# Mutating a minibinder against a bacterial SprT-like domain-containing protein

The starting design is a 90-residue minibinder that rests its N-terminal loop and helices 1, 3 and 4 against a mostly helical surface of a bacterial SprT-like domain-containing protein.

Target sequence: MMRDDKWLIRELDQIWSRYFCDVAKINKVIIKFGRRARTRLGSIKKQDNGSSLILINGLLKDLNIPDFIVQATIAHELTHYAHGFSSSHERQFKYPHKGGVVSKEMQTRGLEDILYLQKKWLKENWISYLNKNYPAKPSPGRRKRKKRFIFVFR

Starting design: MLLLKGLSLEEVEKRKKKMIKELKEIFSEEKIKELVKELENFKETEFEAFKEAQKKIKERFPDASKEDRRLLNKFINIVFTIKELKKKKK

Modelled complex:
Amino acid sequence: MMRDDKWLIRELDQIWSRYFCDVAKINKVIIKFGRRARTRLGSIKKQDNGSSLILINGLLKDLNIPDFIVQATIAHELTHYAHGFSSSHERQFKYPHKGGVVSKEMQTRGLEDILYLQKKWLKENWISYLNKNYPAKPSPGRRKRKKRFIFVFR
Amino acid sequence: MLLLKGLSLEEVEKRKKKMIKELKEIFSEEKIKELVKELENFKETEFEAFKEAQKKIKERFPDASKEDRRLLNKFINIVFTIKELKKKKK
């Protein structure tokens, strides 16, 4: 059984009202699962029509991945929205991630535990999950490296 | 949607006590005691009860700063998390 976009919409609404209630939805915000990816869990972008699009990594549709992984990702993208990145809100910082601004914001809003759980689970499980469920393609240059490795001299 | 998986009821109760102490330093002790009584009297943990609690915060603390409103909202979330954890033990 897999999560769907209806579940994402419900989770976004709950997180917004409970933890981001001071942040007005001043433009349309859309959330859905996007493509599967090995590194990025989520993103937010401003679309040409003025809406903000939150994309959640398609691998996170898998119910074997804990709910708090997805919930923390949603909160992360809402933090960007609140800071004015990919949002109609005024930008508060020059860079979206510099200085730990996302972690600090989540801490002040009471989201420090879900962030800790996400970081811990990813550290312990993400690579193993990827190797089993979405293995990387072998590098095209791997055979060339074996040849160069034998004769490489700097 | 509860975000406190991995925390015991005891740990969340400890955070509640620490936060009450912090709130009493920012606001009057009497106002915080009244707030705690009101929030603990909420019998439901549903989303609608949470929204009603947020409304009461705005009514009781109309002049609260942005940072203080965030702290009050964080406190509501802790209180409702405790109620939800106690409900699950049944």

The binder's L3 lies against target Y19, Q71 and I114, while F47 covers target Q14 and S17. The binder's F50, N73, N77 and E84 gather around target R18. Salt bridges link R15 to target D113, R70 to target D22 and E105, and K74 to target E112.

All structures and outcomes here are computed, and no affinity is measured. Each design mutates the running best and is compared with it. Residues belong to the binder unless marked as the target's.

## Q54I and N77M

What happens when Q54I and N77M make polar positions hydrophobic? Predicted binding is much weaker, and the starting design remains the running best.

Originally, Q54 in helix 3 hydrogen-bonds to the backbone of target S17, and N77 in helix 4 to the backbone and side chain of target R18. The new side chains cannot replace these bonds, which may explain why the design has no reliable placement on the target.

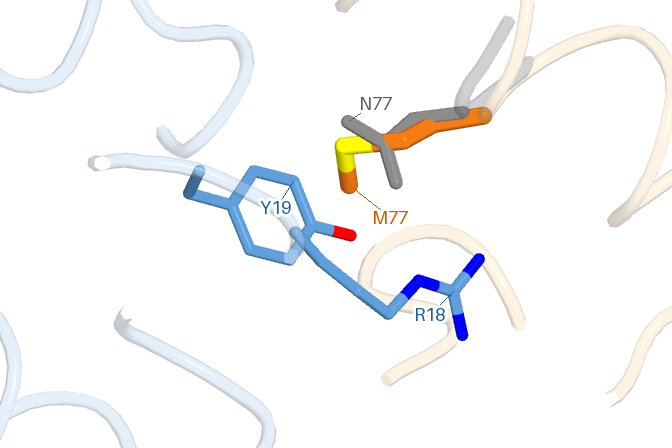
N77M, laid onto the earlier design's pose near target R18 and Y19, with the old side chain gray, the new one orange and target residues blue. Only one of the repeated predictions is pictured each time, with dashes for its possible hydrogen bonds; a bond that most other predictions lack is treated as absent in the text.

## G6H and R15K

How does the binder fare with G6H and R15K? The modelled interaction gets stronger, making this design the running best.

Loop residue G6 has no lasting contact, whereas H6 rests against target F68. In helix 1, K15 keeps arginine's salt bridge to target D113 and adds target E112. Ring packing, charge pairing or both could supply the gain.

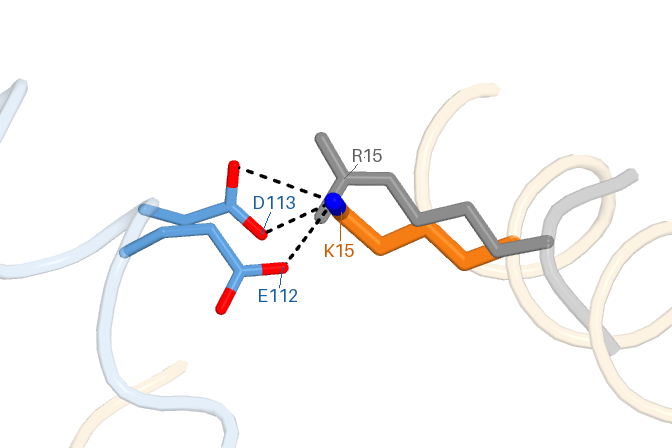
R15K beside target E112 and D113.

## R70F

What does R70F do in helix 4? It is predicted to weaken binding and is dropped.

R70 pairs with target D22 but sits near the like charge of target R109. Phenylalanine removes that repulsion and touches target D22, T108 and R109, yet the lost salt bridge appears to matter more.

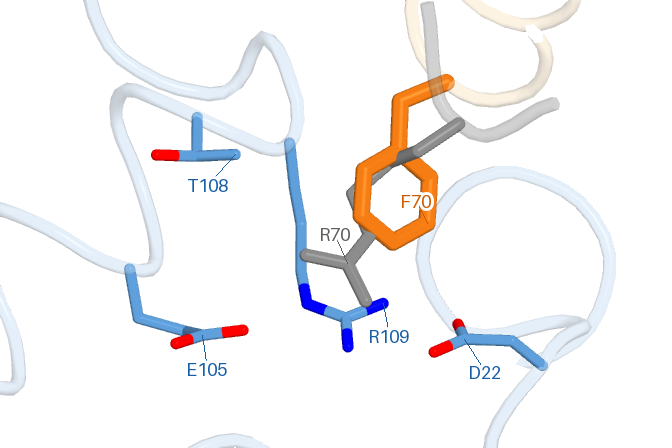
R70F among target D22, E105, T108 and R109.

## L7F

Does the N-terminal loop suit the larger side chain of L7F? Predicted binding is weaker, so leucine stays.

L7 touches target D113, and phenylalanine also reaches target L117. However, K5 loses its salt bridge to target D67, and N73 its hydrogen bond to the backbone of target R18. The ring may gain local contact by shifting the wider fit.

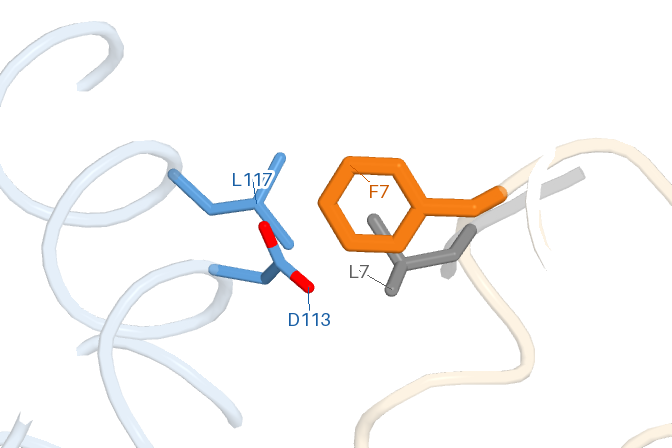
L7F beside target D113 and L117.

## H6K and K15Y

What follows from H6K with K15Y? The modelled interaction gets much weaker, and neither is kept.

The pair removes the ring lying against target F68 and the charge paired with target E112 and D113. Either loss could matter, but the binder's position becomes too uncertain to describe new contacts.

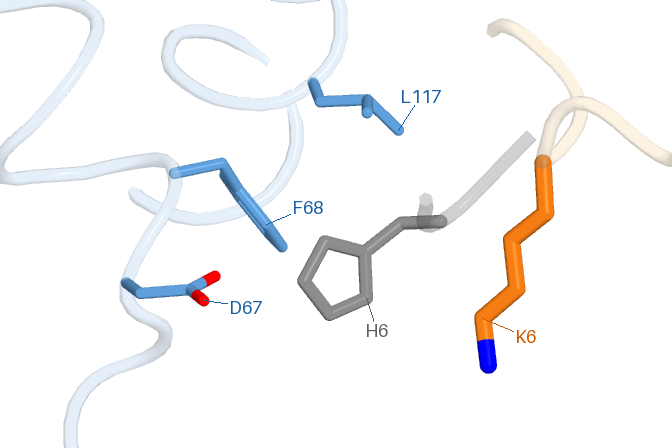
H6K, laid onto the earlier design's pose near target D67, F68 and L117.

## H6L and F50Y

How do H6L and F50Y affect the interface? They are predicted to weaken binding greatly, leaving the running best unchanged.

Leucine replaces the flat ring at target F68 with a branched chain, and tyrosine adds a hydroxyl where F50, in helix 3, meets target R18. No dependable bound arrangement emerges, and the two effects cannot be separated.

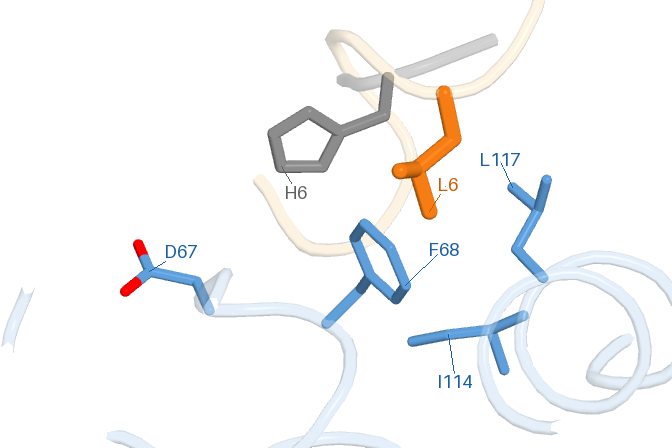
H6L near target D67, F68, I114 and L117.

## K15N and F80G

What comes of shortening side chains with K15N and F80G? Predicted binding is weaker, and both are discarded.

Neutral N15 loses the salt bridges to target E112 and D113. F80 in helix 4 only grazes target R18, and glycine holds no contact. L3 also loses touch with target Y19 and Q71. The missing charge is a plausible cause, though glycine could also loosen the helix.

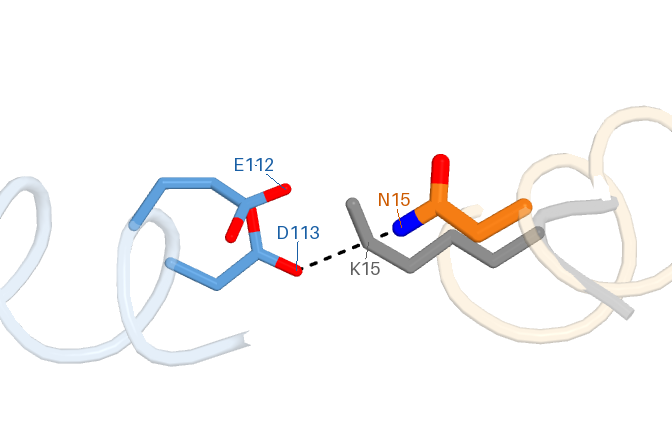
K15N near target E112 and D113.

## E46D

Does E46D, which keeps the negative charge, make a difference? It is predicted to weaken binding, so glutamate remains.

Loop residue E46 has no persistent target contact, and aspartate merely brushes target R18. The contacts do not explain this result.

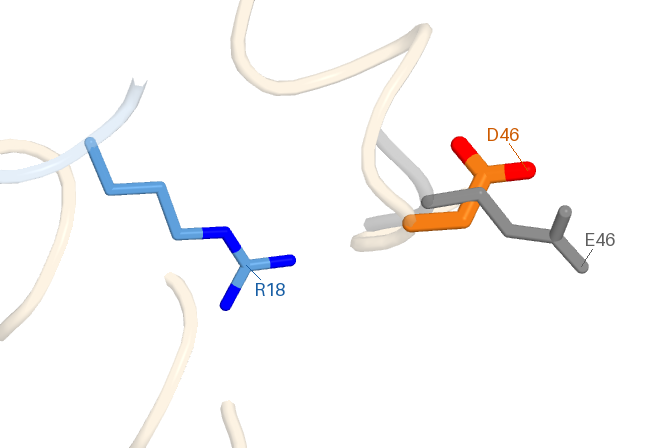
E46D near target R18.

## F47A and K74L

How does a design with F47A and K74L compare? Its modelled interaction gets weaker, and the running best stands.

Alanine gives up the packing of F47, in helix 3, against target Q14 and S17. In helix 4, L74 still touches target G110 but cannot pair with target E112. Elsewhere, K5 and L7 lose contacts, and N77 trades a hydrogen bond to target R18 for packing. Either mutation could be responsible.

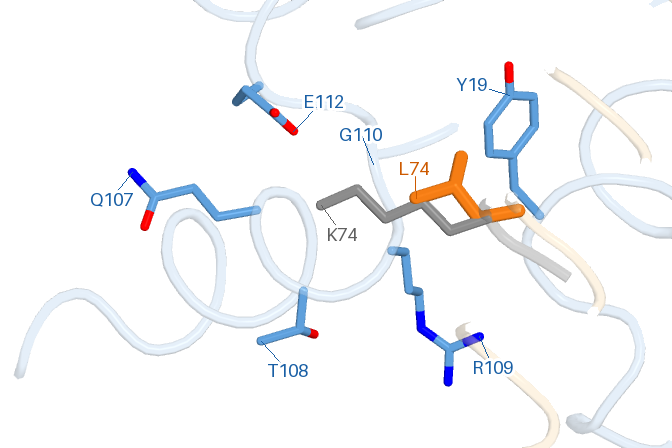
K74L near target Y19, R109, G110 and E112.

## L3K and H6P

What do L3K and H6P do to the N-terminal loop's fit? Predicted binding is much weaker, and neither carries forward.

L3 nestles among target I15, Y19, Q71 and I114, a largely hydrophobic patch that probably disfavors a charge. Proline replaces the histidine at target F68 and restricts the backbone. Both explanations are tentative, since the design cannot be reliably placed.

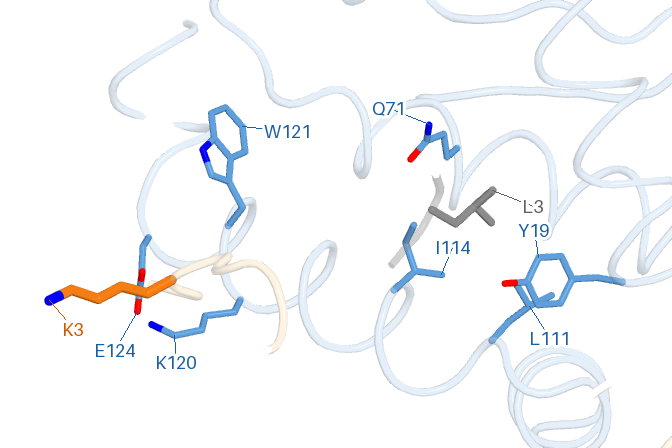
L3K, laid onto the earlier design's pose near target Y19, Q71, L111 and I114.

## N77M

What does N77M do alone? The modelled interaction gets much weaker, so asparagine stays.

N77 hydrogen-bonds to target R18, including its backbone, and lies against target Y19. With methionine, no convincing complex is predicted, suggesting that this site needs a compact polar group. This mutation could also account for the earlier result with Q54I.

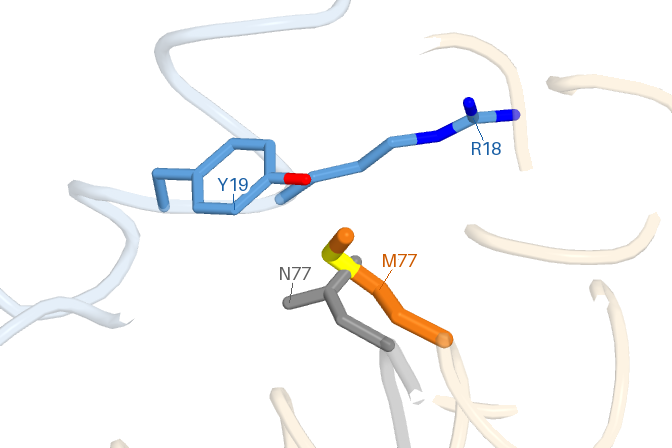
N77M beside target R18 and Y19.

## M1E and K74R

What is the effect of M1E with K74R? The pair is predicted to weaken binding and is set aside.

At the N-terminus, M1 skims target R18, and glutamate skims target Q14 as well. R74 keeps lysine's contacts with target G110 and E112 and adds target R109. F47 and N73 gain packing, but N77 loses its hydrogen bond to the side chain of target R18. These mixed changes offer no clear cause.

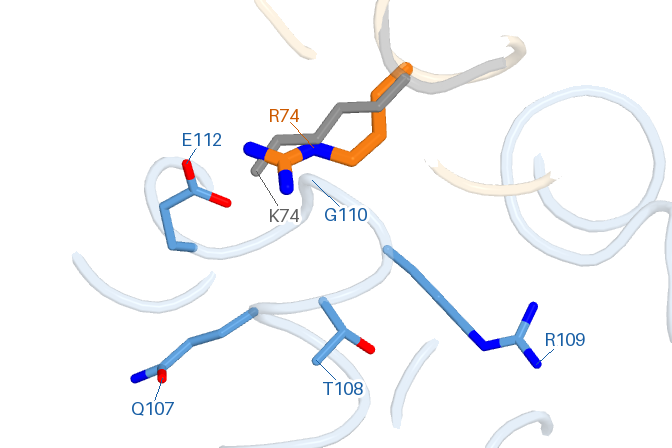
K74R near target R109, G110 and E112.

## F47L

How does helix 3 respond to F47L? Predicted binding is much stronger, and this design becomes the running best.

Leucine lies against target Q14 and S17, just as phenylalanine does. T45 gains a backbone hydrogen bond to target R18, while N77 loses its bond to that residue's side chain. Leucine may let the neighboring loop settle while preserving packing that alanine cannot provide.

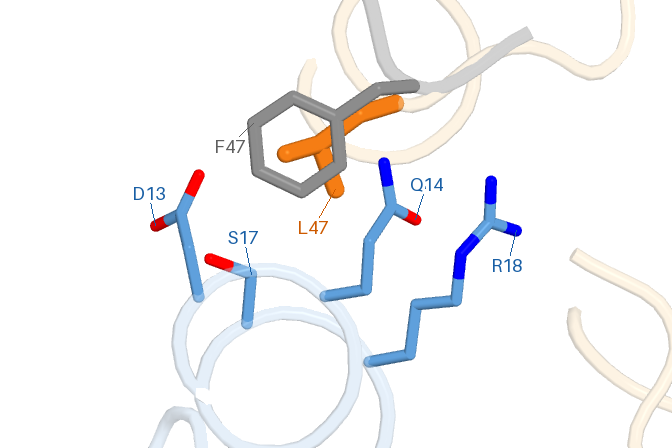
F47L beside target D13, Q14, S17 and R18.

## L2N and E11V

Do L2N in the loop and E11V in helix 1 matter? Together they are predicted to strengthen binding, and both join the running best.

Neither position holds a stable target contact before or after, so the contacts leave the gain unexplained. An indirect effect on the binder's shape is possible.

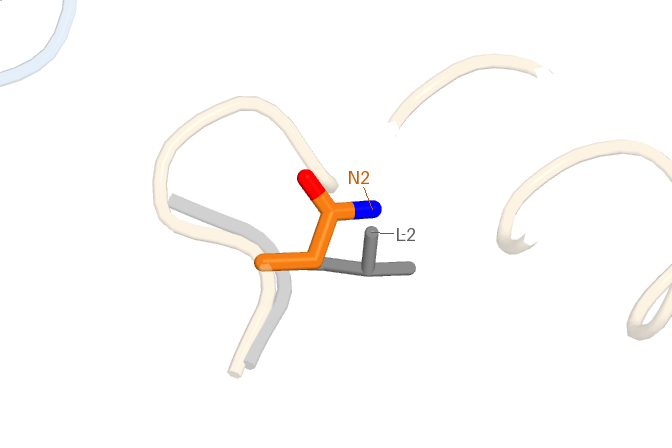
L2N, with no target residue close enough to be drawn.

## T45W and F50M

What happens with T45W and F50M? The modelled interaction gets weaker, and both are dropped.

Loop position 45 keeps its backbone hydrogen bond to target R18, and M50 still lies against that arginine. M1 exchanges packing for backbone hydrogen bonds, Q54 gains contact with target C21, and L47 loses target S17. Methionine may support arginine less well than a flat ring, or tryptophan's bulk may displace the loop.

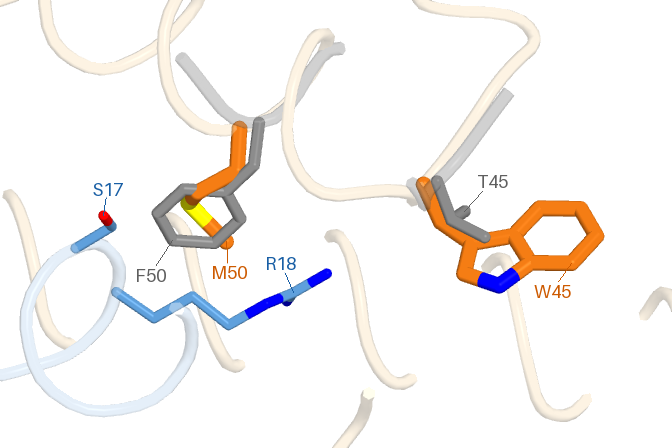
F50M and T45W near target S17 and R18.

## L7F and R70F

How do L7F and R70F behave together? Predicted binding is weaker, as with each alone, so neither is adopted.

F7 again adds target L117 to its contact with target D113, and F70 trades the salt bridge to target D22 for packing. K15 also loses its pairing with target E112, and N77 its bond to the backbone of target R18. Extra aromatic surface seems a poor substitute for these polar contacts.

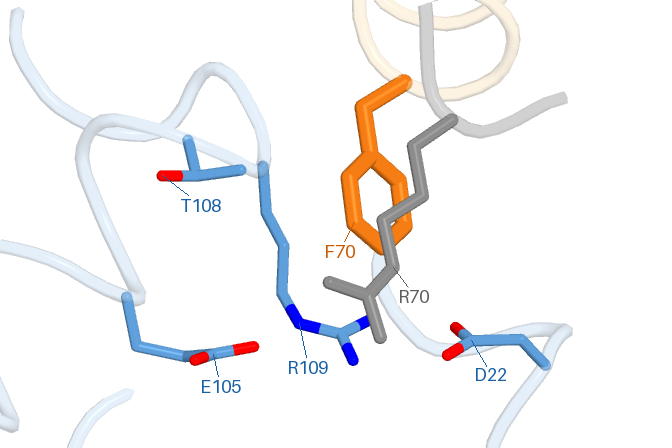
R70F near target D22, E105, T108 and R109.

## The final design

The overall best carries L2N, G6H, E11V, R15K and F47L. Its interface is confidently modelled, and its predicted binding is much stronger than the starting design's.

Final sequence: MNLLKHLSLEVVEKKKKKMIKELKEIFSEEKIKELVKELENFKETELEAFKEAQKKIKERFPDASKEDRRLLNKFINIVFTIKELKKKKK

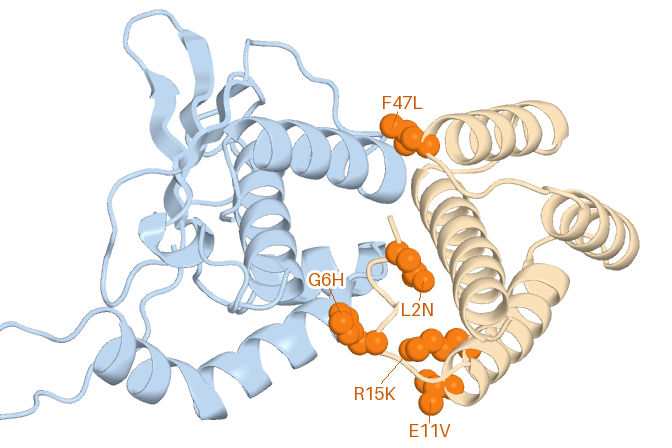
The whole final complex, with the target pale blue, the binder pale orange and side chains that differ from the start as orange spheres.

## What this target wants

The predictions favor a binder that surrounds target R18, with N73 and N77 bonding to its backbone, T45 supplying a backbone hydrogen bond and F50 lying alongside. Single mutations most clearly support asparagine at 77, medium-sized leucine at 47 against target Q14 and S17, and arginine at 70 opposite target D22.

Paired mutations suggest, less firmly, hydrophobic L3 against target Y19 and I114, a histidine ring at 6 against target F68, and positive K15 facing target E112 and D113.

The predictions disfavor methionine at 77, phenylalanine at 7 or 70, and aspartate at 46. More broadly, they argue against adding hydrophobic bulk at the expense of salt bridges or hydrogen bonds to the target's backbone.